# Shaping a nanobody against a collagen-repeat protein

The target is a collagen triple helix repeat-containing protein from Bacillaceae, possibly just one domain of it. Its site combines strands, helical stretches and a short loop. The binder is a nanobody, numbered sequentially along its chain rather than by an antibody scheme. Every structure and binding effect here is computed, not measured.

Target sequence: MSDSHGSKGSKGSKGSKGSKGSEDCCNCVEGMAEKLEQFKGFYAYIYEEGNKALAQGAIRNVKDNSVLHLERVTKTVFLPGGGLFSNVFTDLYISICSITEFAPLFPVDSVSAEEITNMQNEMQKKLNETRVR

Starting nanobody: QVQLVESGGGLVQAGGSLRLSCAASGFTFSSYTMHWYRQAPGKEREWVAAIRSDGSKTHYADSVKGRFTISRDNAKNTVYLQMNSLKPEDTAVYYCNVPMLSSSGILEQYWGQGTQVTVSA

This is the structural model for those sequences.
């Protein structure tokens, strides 16, 4: 993250135009926040830090253009050496600055809470059986 | 292995109707919510409709509400999409979909091959 002084590749993108290198991280966060807002209520994949982590959950809220609130979350961290660690959360808050991409899937209400919970429980059971904890 | 096979697509004039079918196998169909997506040329794939595993609830994208009806027959492992009052903007490849948890813990989406729907003005 070289947002302290972006000379190129980091430009203002907030409808007001003009560019300032020192605001490059803030501008890309606003763009991501606006896109995430369009998909409130969707279950989505949220990739962080160059695919070091994947959060799968429902987009609940975007706070102050900086924090994504997910619900019904499964988060997988991909470890060096090829291992992984996953956990489930009722609520998870993610810095939007860490998000590299997301993919909306379907409205979360289109799938029952029980169905989502069953998928999450099966994943946690598999992880308890196969990983170091 | 999960298989989804769509059928029923075709060419229809605006205002017409089509009924799509998706035959499913390789999983316990009655335990899963089924979805329809569509993808128009040059556009991203978009979610269209869903029906709960027991058929008790349906959900629709705003662009199709009131015109499309999703239904299922768990005895035949088949999900349907009745499309009425079709418009040229409904032209797309329609895909049947089921999300399932992979062995790695990542939700995977399984897709059929798609069926083409073309609505002429």
């Amino acid at each position: 993250m070289s947002d302290s002084h972006g000379s190129k590749g980091s430009k203002g993108s907030k409808g007001s135009k003009g560019s300032k290198g020192s605001e490059d991280c803030c501008n890309c966060v606003e763009g991501m926040a606006e896109k995430l807002e369009q998909f409130k209520g969707f279950y989505a994949y949220i990739y962080e830090e160059g695919n070091k982590a994947l959060a799968q959950g429902a987009i609940r809220n975007v706070k102050d253009n900086s924090v994504l609130h997910l619900e019904r979350v499964t988060k997988t961290v991909f470890l060096p050496g090829g291992g992984l660690f996953s956990n489930v959360f009722t609520d998870l808050y993610i810095s939007i600055c860490s998000i590299t991409e997301f993919a909306p899937l379907f409205p979360v209400d289109s799938v029952s809470a029980e169905e989502i919970t069953n998928m999450q429980n099966e994943m946690q059971k598999k992880l308890n059986e196969t990983r170091v904890r | 292995q999960v298989q989804l096979v769509e059928s029923g697509g075709g060419l229809v004039q605006a205002g017409g109707s089509l009924r799509l079918s998706c035959a499913a196998s390789g999983f316990t169909f009655s335990s899963y919510t089924m979805h329809w997506y569509r993808q128009a040329p040059g556009k991203e794939r978009e979610w269209v409709a869903a029906i709960r595993s027991d058929g008790s609830k349906t959900h629709y994208a705003d662009s199709v509400k009131g015109r499309f009806t999703i239904s299922r027959d768990n005895a035949k492992n088949t999900v349907y999409l009745q499309m009425n009052s079709l418009k040229p903007e409904d032209t797309a490849v329609y895909y049947c979909n089921v999300p399932m948890l992979s062995s790695s813990g990542i939700l995977e989406q399984y897709w059929g091959q798609g069926t083409q729907v073309t609505v002429s003005a």

Each candidate is made from, and compared with, the best design so far, called the incumbent. Mutations always refer to the binder.

## 1. Lysine at 105

What happens when G105K puts a charge into CDR3? It is predicted to impair binding. The glycine's backbone hydrogen-bonds to target Q56, whereas the lysine candidate finds no reliable pose. A positive charge may be unwelcome near target K125 and L127, though there are no contacts to confirm this. Glycine stays.

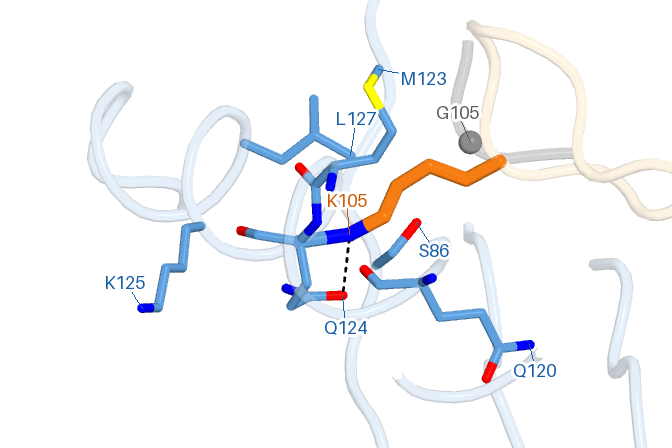
G105K near target Q120, M123, K125 and L127, with the old side chain gray, the new one orange and target residues blue. The close-ups each come from a single predicted structure, whose polar contacts are dashed; the text counts only contacts that most of the models share.

## 2. Valine at 101

How does the shorter side chain of L101V fare in CDR3? Predicted affinity is much higher. Leucine rests against target M119; valine also reaches E122 and M123, and its backbone hydrogen-bonds to target K126. The compact, branched residue probably lets the loop settle closer to the helix. This candidate becomes the incumbent.

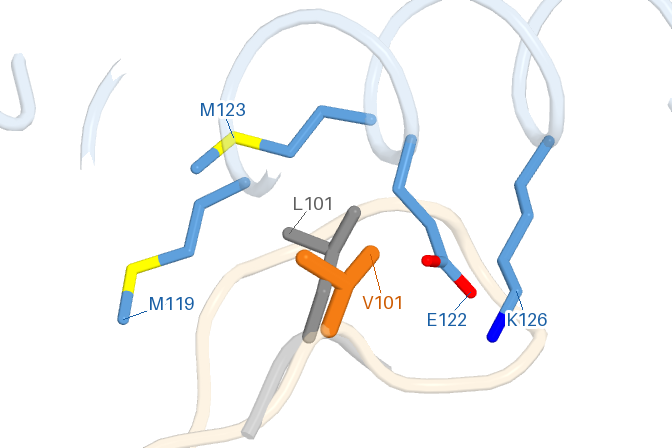
L101V with target M119, E122, M123 and K126.

## 3. Phenylalanine at 107

Does L107F, an aromatic ring in CDR3, suit the site? It is expected to hurt. Both residues touch target Y43 and M119 and make backbone hydrogen bonds to Y45 and Q56. The ring trades target L105 for packing against Q56 and M123, while binder I106 loses target L54. The surrounding loop may accommodate it poorly, and leucine remains.

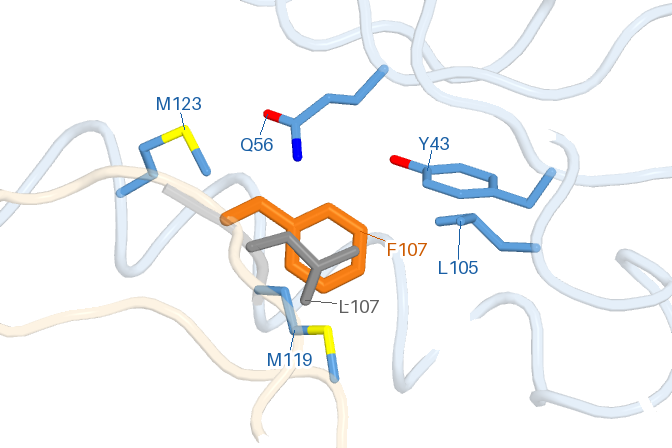
L107F with target Y43, Q56, L105, M119 and M123.

## 4. Isoleucine at 107

What about moving the side chain's branch point with L107I? Predicted binding is essentially unchanged. Isoleucine keeps target Y43 and M119 and exchanges L105 for M123. Backbone hydrogen bonds to target Q56, and from binder V101 to target K126, disappear without evident net cost. The incumbent stands.

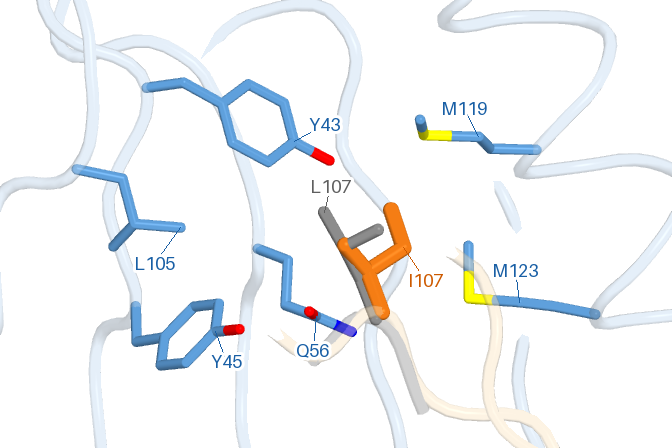
L107I with target Y43, Y45, Q56, L105, M119 and M123.

## 5. Phenylalanine at 109

What does Q109F, near the end of CDR3, bring? The candidate is expected to be a weaker binder. Glutamine lies against target L105; the ring adds target F106, and binder I106 picks up target F78. These added contacts do not explain the decline. Glutamine is retained.

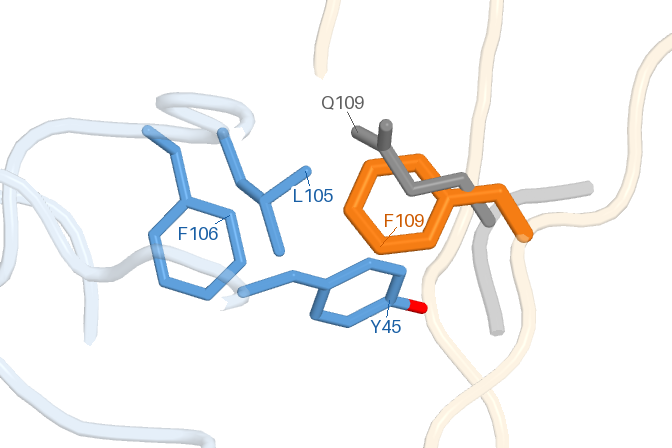
Q109F with target Y45, L105 and F106.

## 6. Leucine at 52

Can R52L put a hydrophobic residue in place of CDR2's arginine? Predicted binding is sharply reduced. Arginine hydrogen-bonds to the backbone of target D109 and S110 and lies along S110, V111 and S112. With leucine, no dependable pose emerges, plausibly because its side chain cannot donate a hydrogen bond. Arginine stays.

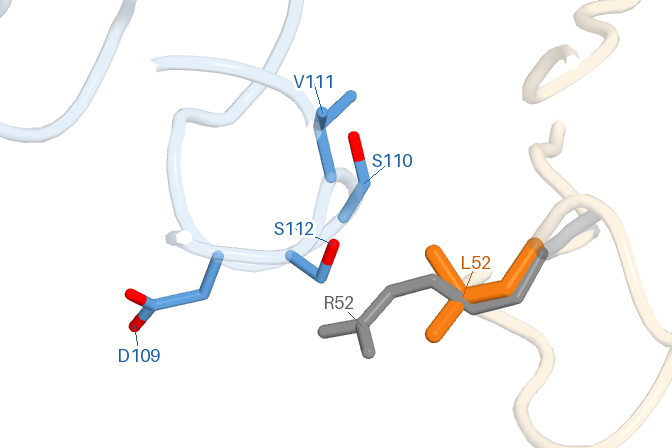
R52L, laid onto the earlier design's pose, with target D109, S110, V111 and S112.

## 7. Arginine at 99

How does the base of CDR3 respond to P99R? The mutation is predicted to impair binding severely. Proline sits against target F106, while the arginine candidate cannot be placed with confidence. Burying a long, charged side chain near target F106 and M119 is a likely cause, and the mutation is dropped.

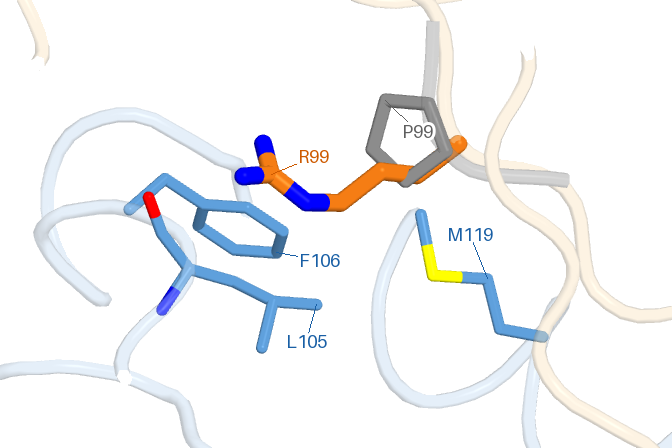
P99R, laid onto the earlier design's pose, with target L105, F106 and M119.

## 8. Isoleucine at 102

What follows from S102I, which makes a small polar CDR3 residue hydrophobic? Predicted affinity is far lower. The serine's backbone hydrogen-bonds to target K126, but isoleucine holds no consistent contact with the target. Its branched bulk may distort the loop while finding nothing to rest against. Serine is kept.

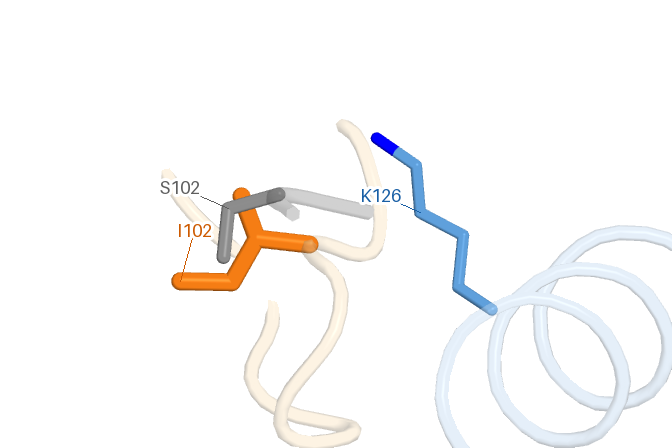
S102I with target K126.

## 9. Leucine at 99

And if the proline gives way to leucine, in P99L? This is expected to help. Leucine keeps target F106 and extends to Y43 and M119, apparently filling hydrophobic space that proline leaves open and arginine suits poorly.

Other contacts shift too. Binder Y37 gains packing against target L105, and binder L107 against target Q56. Binder V101 swaps its hydrogen bond to target K126 for packing, and binder I106 loses target L54. The candidate takes over as incumbent.

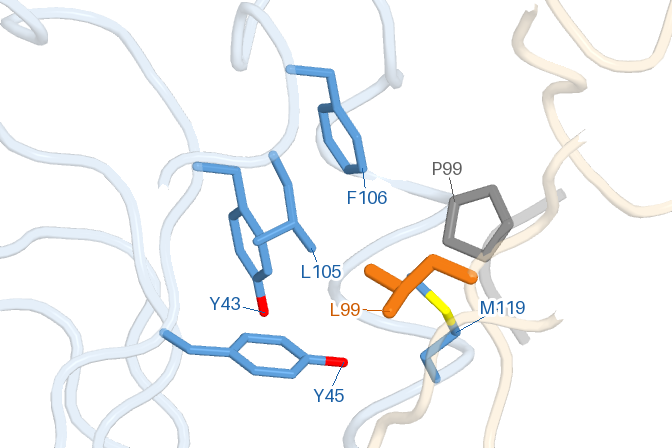
P99L with target Y43, Y45, L105, F106 and M119.

## 10. Phenylalanine at 107, with leucine at 99

What does L107F do in this incumbent? Now it is predicted to improve binding. The ring preserves leucine's backbone hydrogen bonds to target Y45 and Q56 and its packing against Q56, M119 and M123, and adds Q120.

Only P99L separates this candidate from the third, so the ring's value depends on position 99. Perhaps binder L99, by covering target Y43, leaves the ring better placed toward the helix. F107 is carried forward.

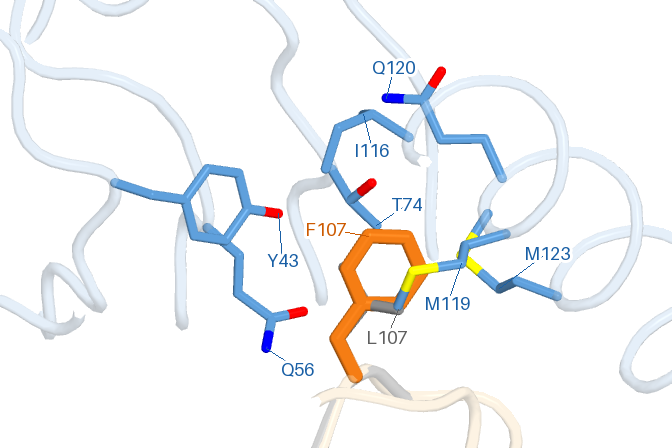
L107F with target Y43, Q56, T74, M119, Q120 and M123.

## 11. Serine at 33

What is the effect of removing a methyl group from CDR1 with T33S? Predicted binding is reduced. Serine retains the contact with target V111 and the backbone hydrogen bond to E115, but loses the side-chain bond to E115. Threonine's methyl may help aim its hydroxyl.

Binder R52 gains a salt bridge to target D109 while losing its bond to S110, and other packing shifts, without making up the difference. Threonine remains.

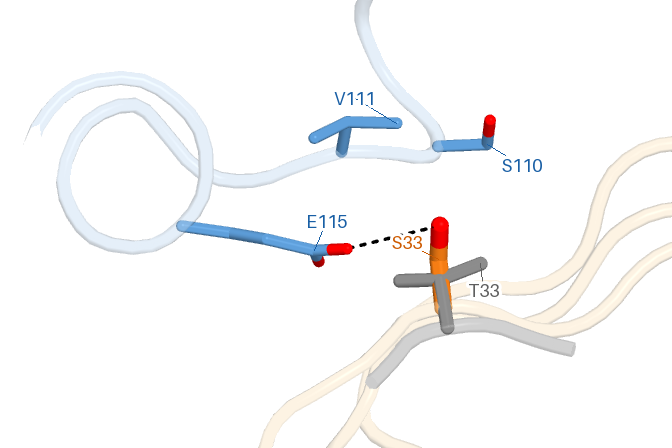
T33S with target S110, V111 and E115.

## 12. Proline at 99 and alanine at 103

How do the CDR3 mutations L99P/S103A fare together? The candidate is expected to be a much weaker binder. Proline keeps target F106 but gives up Y43 and M119, and binder F107 loses target Q120. Position 103 only grazes target K126, as serine or alanine.

The lost packing fits the idea that F107 relies on L99, although S103A's share cannot be separated. Neither mutation is kept.

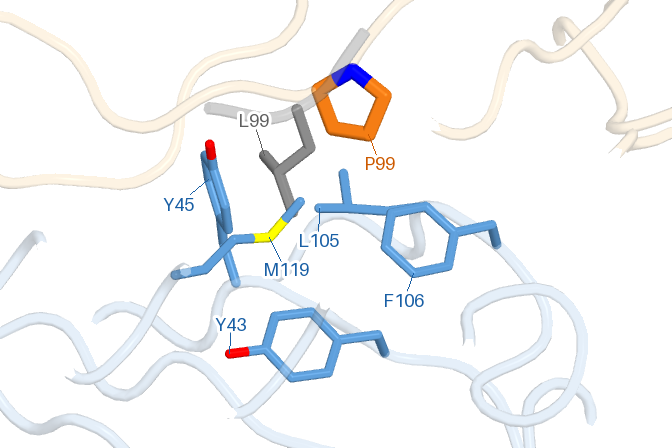
L99P with target Y43, Y45, L105, F106 and M119.

## 13. Leucine at 100 and phenylalanine at 105

What comes of another CDR3 pair, M100L/G105F? Predicted affinity is higher. Position 100 merely brushes target M119 before and after. Where glycine scarcely meets target M123 and L127, phenylalanine lies against L84, K126, L127 and T130.

Binder I106 regains target L54 and binder F107 adds target T74, while binder V101 and S102 let go of target K126. Hydrophobic coverage at 105 is a plausible contributor, but neither mutation is tested alone. Both enter the incumbent.

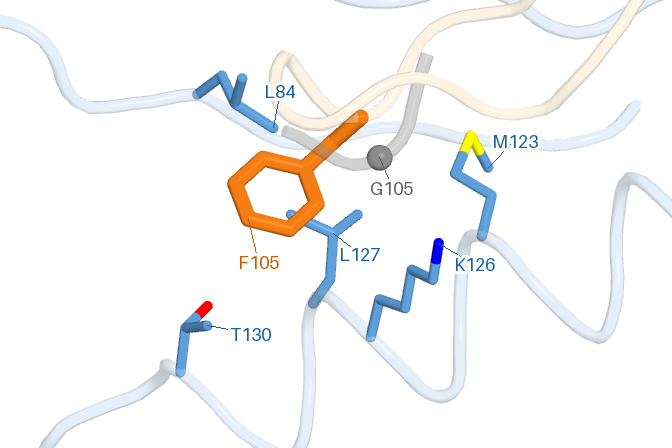
G105F with target L84, M123, K126, L127 and T130.

## 14. Tyrosine at 52

Can R52Y stand in for the CDR2 arginine? Predicted binding is about the same. Tyrosine keeps the hydrogen bond to target D109's backbone and the contact with S112, loses the bond to S110, and adds packing against S110 and V111. Taken with the leucine result, this suggests that reach and hydrogen bonding matter more than charge. The incumbent keeps arginine.

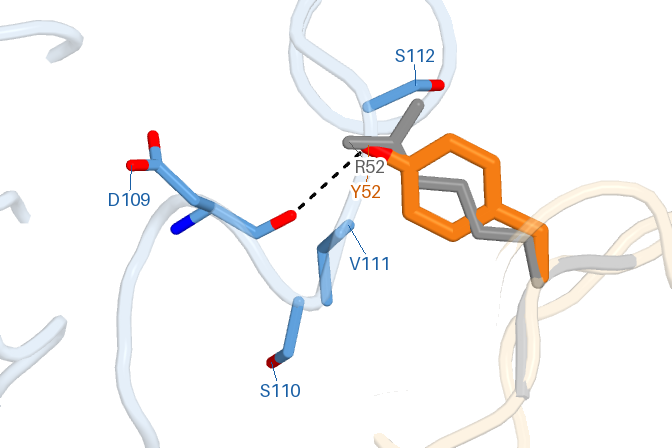
R52Y with target D109, S110, V111 and S112.

## 15. Tryptophan at 107

What does the larger ring of F107W do? It is expected to hurt badly. The backbone hydrogen bonds survive, but the side chain leaves target T74 and M123 for Y43 and I116, and binder L99 loses target Y43. Tryptophan seems to crowd the space that leucine at 99 fills. Phenylalanine stays.

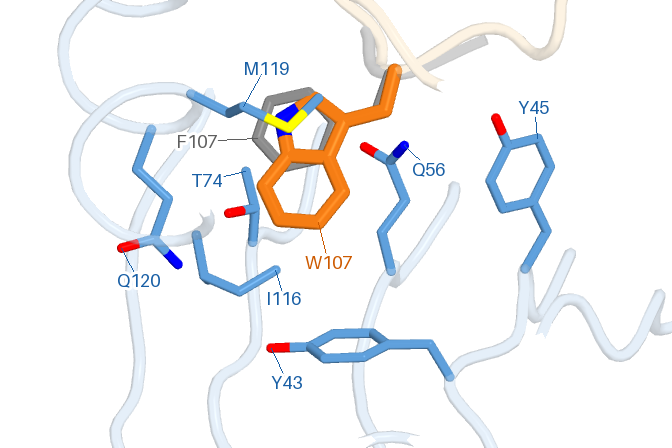
F107W with target Y43, Y45, Q56, T74, I116, M119 and Q120.

## 16. Leucine at 105

How does F105L, exchanging a ring for an aliphatic side chain, compare? Predicted affinity holds roughly level. Leucine keeps target K126 and L127 but no longer reaches L84 or T130. An aromatic ring therefore seems unnecessary here, and a nonpolar residue against the helix may suffice. The incumbent is unchanged.

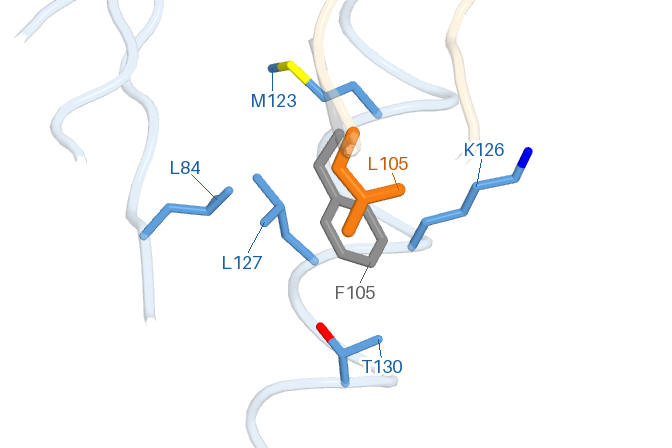
F105L with target L84, M123, K126, L127 and T130.

## What this target wants

The best design is candidate 13, carrying P99L/M100L/L101V/G105F/L107F. It is predicted to bind far better than the start, with a confidently modelled interface.

Final nanobody: QVQLVESGGGLVQAGGSLRLSCAASGFTFSSYTMHWYRQAPGKEREWVAAIRSDGSKTHYADSVKGRFTISRDNAKNTVYLQMNSLKPEDTAVYYCNVLLVSSSFIFEQYWGQGTQVTVSA

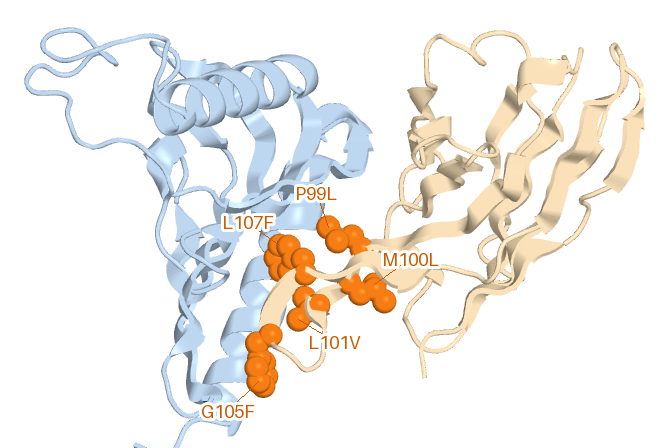
The whole final complex, with the target pale blue, the binder pale orange and side chains that differ from the start as orange spheres.

The predictions favor a hydrophobic CDR3 fitted between the target's strands and helix. Leucine at 99 covers target Y43, F106 and M119, and compact valine at 101 meets target M119, E122 and M123. Phenylalanine at 107 is favored once leucine occupies 99, with its backbone bonded to target Y45 and Q56. At 105, phenylalanine or leucine suits target K126 and L127.

Around this core, the predictions favor polar anchors: threonine at 33 for target E115, and arginine or tyrosine at 52 for the backbone of target D109. Binder H35, Y37 and W47 also hold target residues 105 to 107, though they are never varied.

The predictions argue against positive charge at 99 or 105, leucine at 52, serine at 33, isoleucine at 102, tryptophan at 107 and phenylalanine at 109. They favor side chains sized to fit together over simply adding bulk or contacts.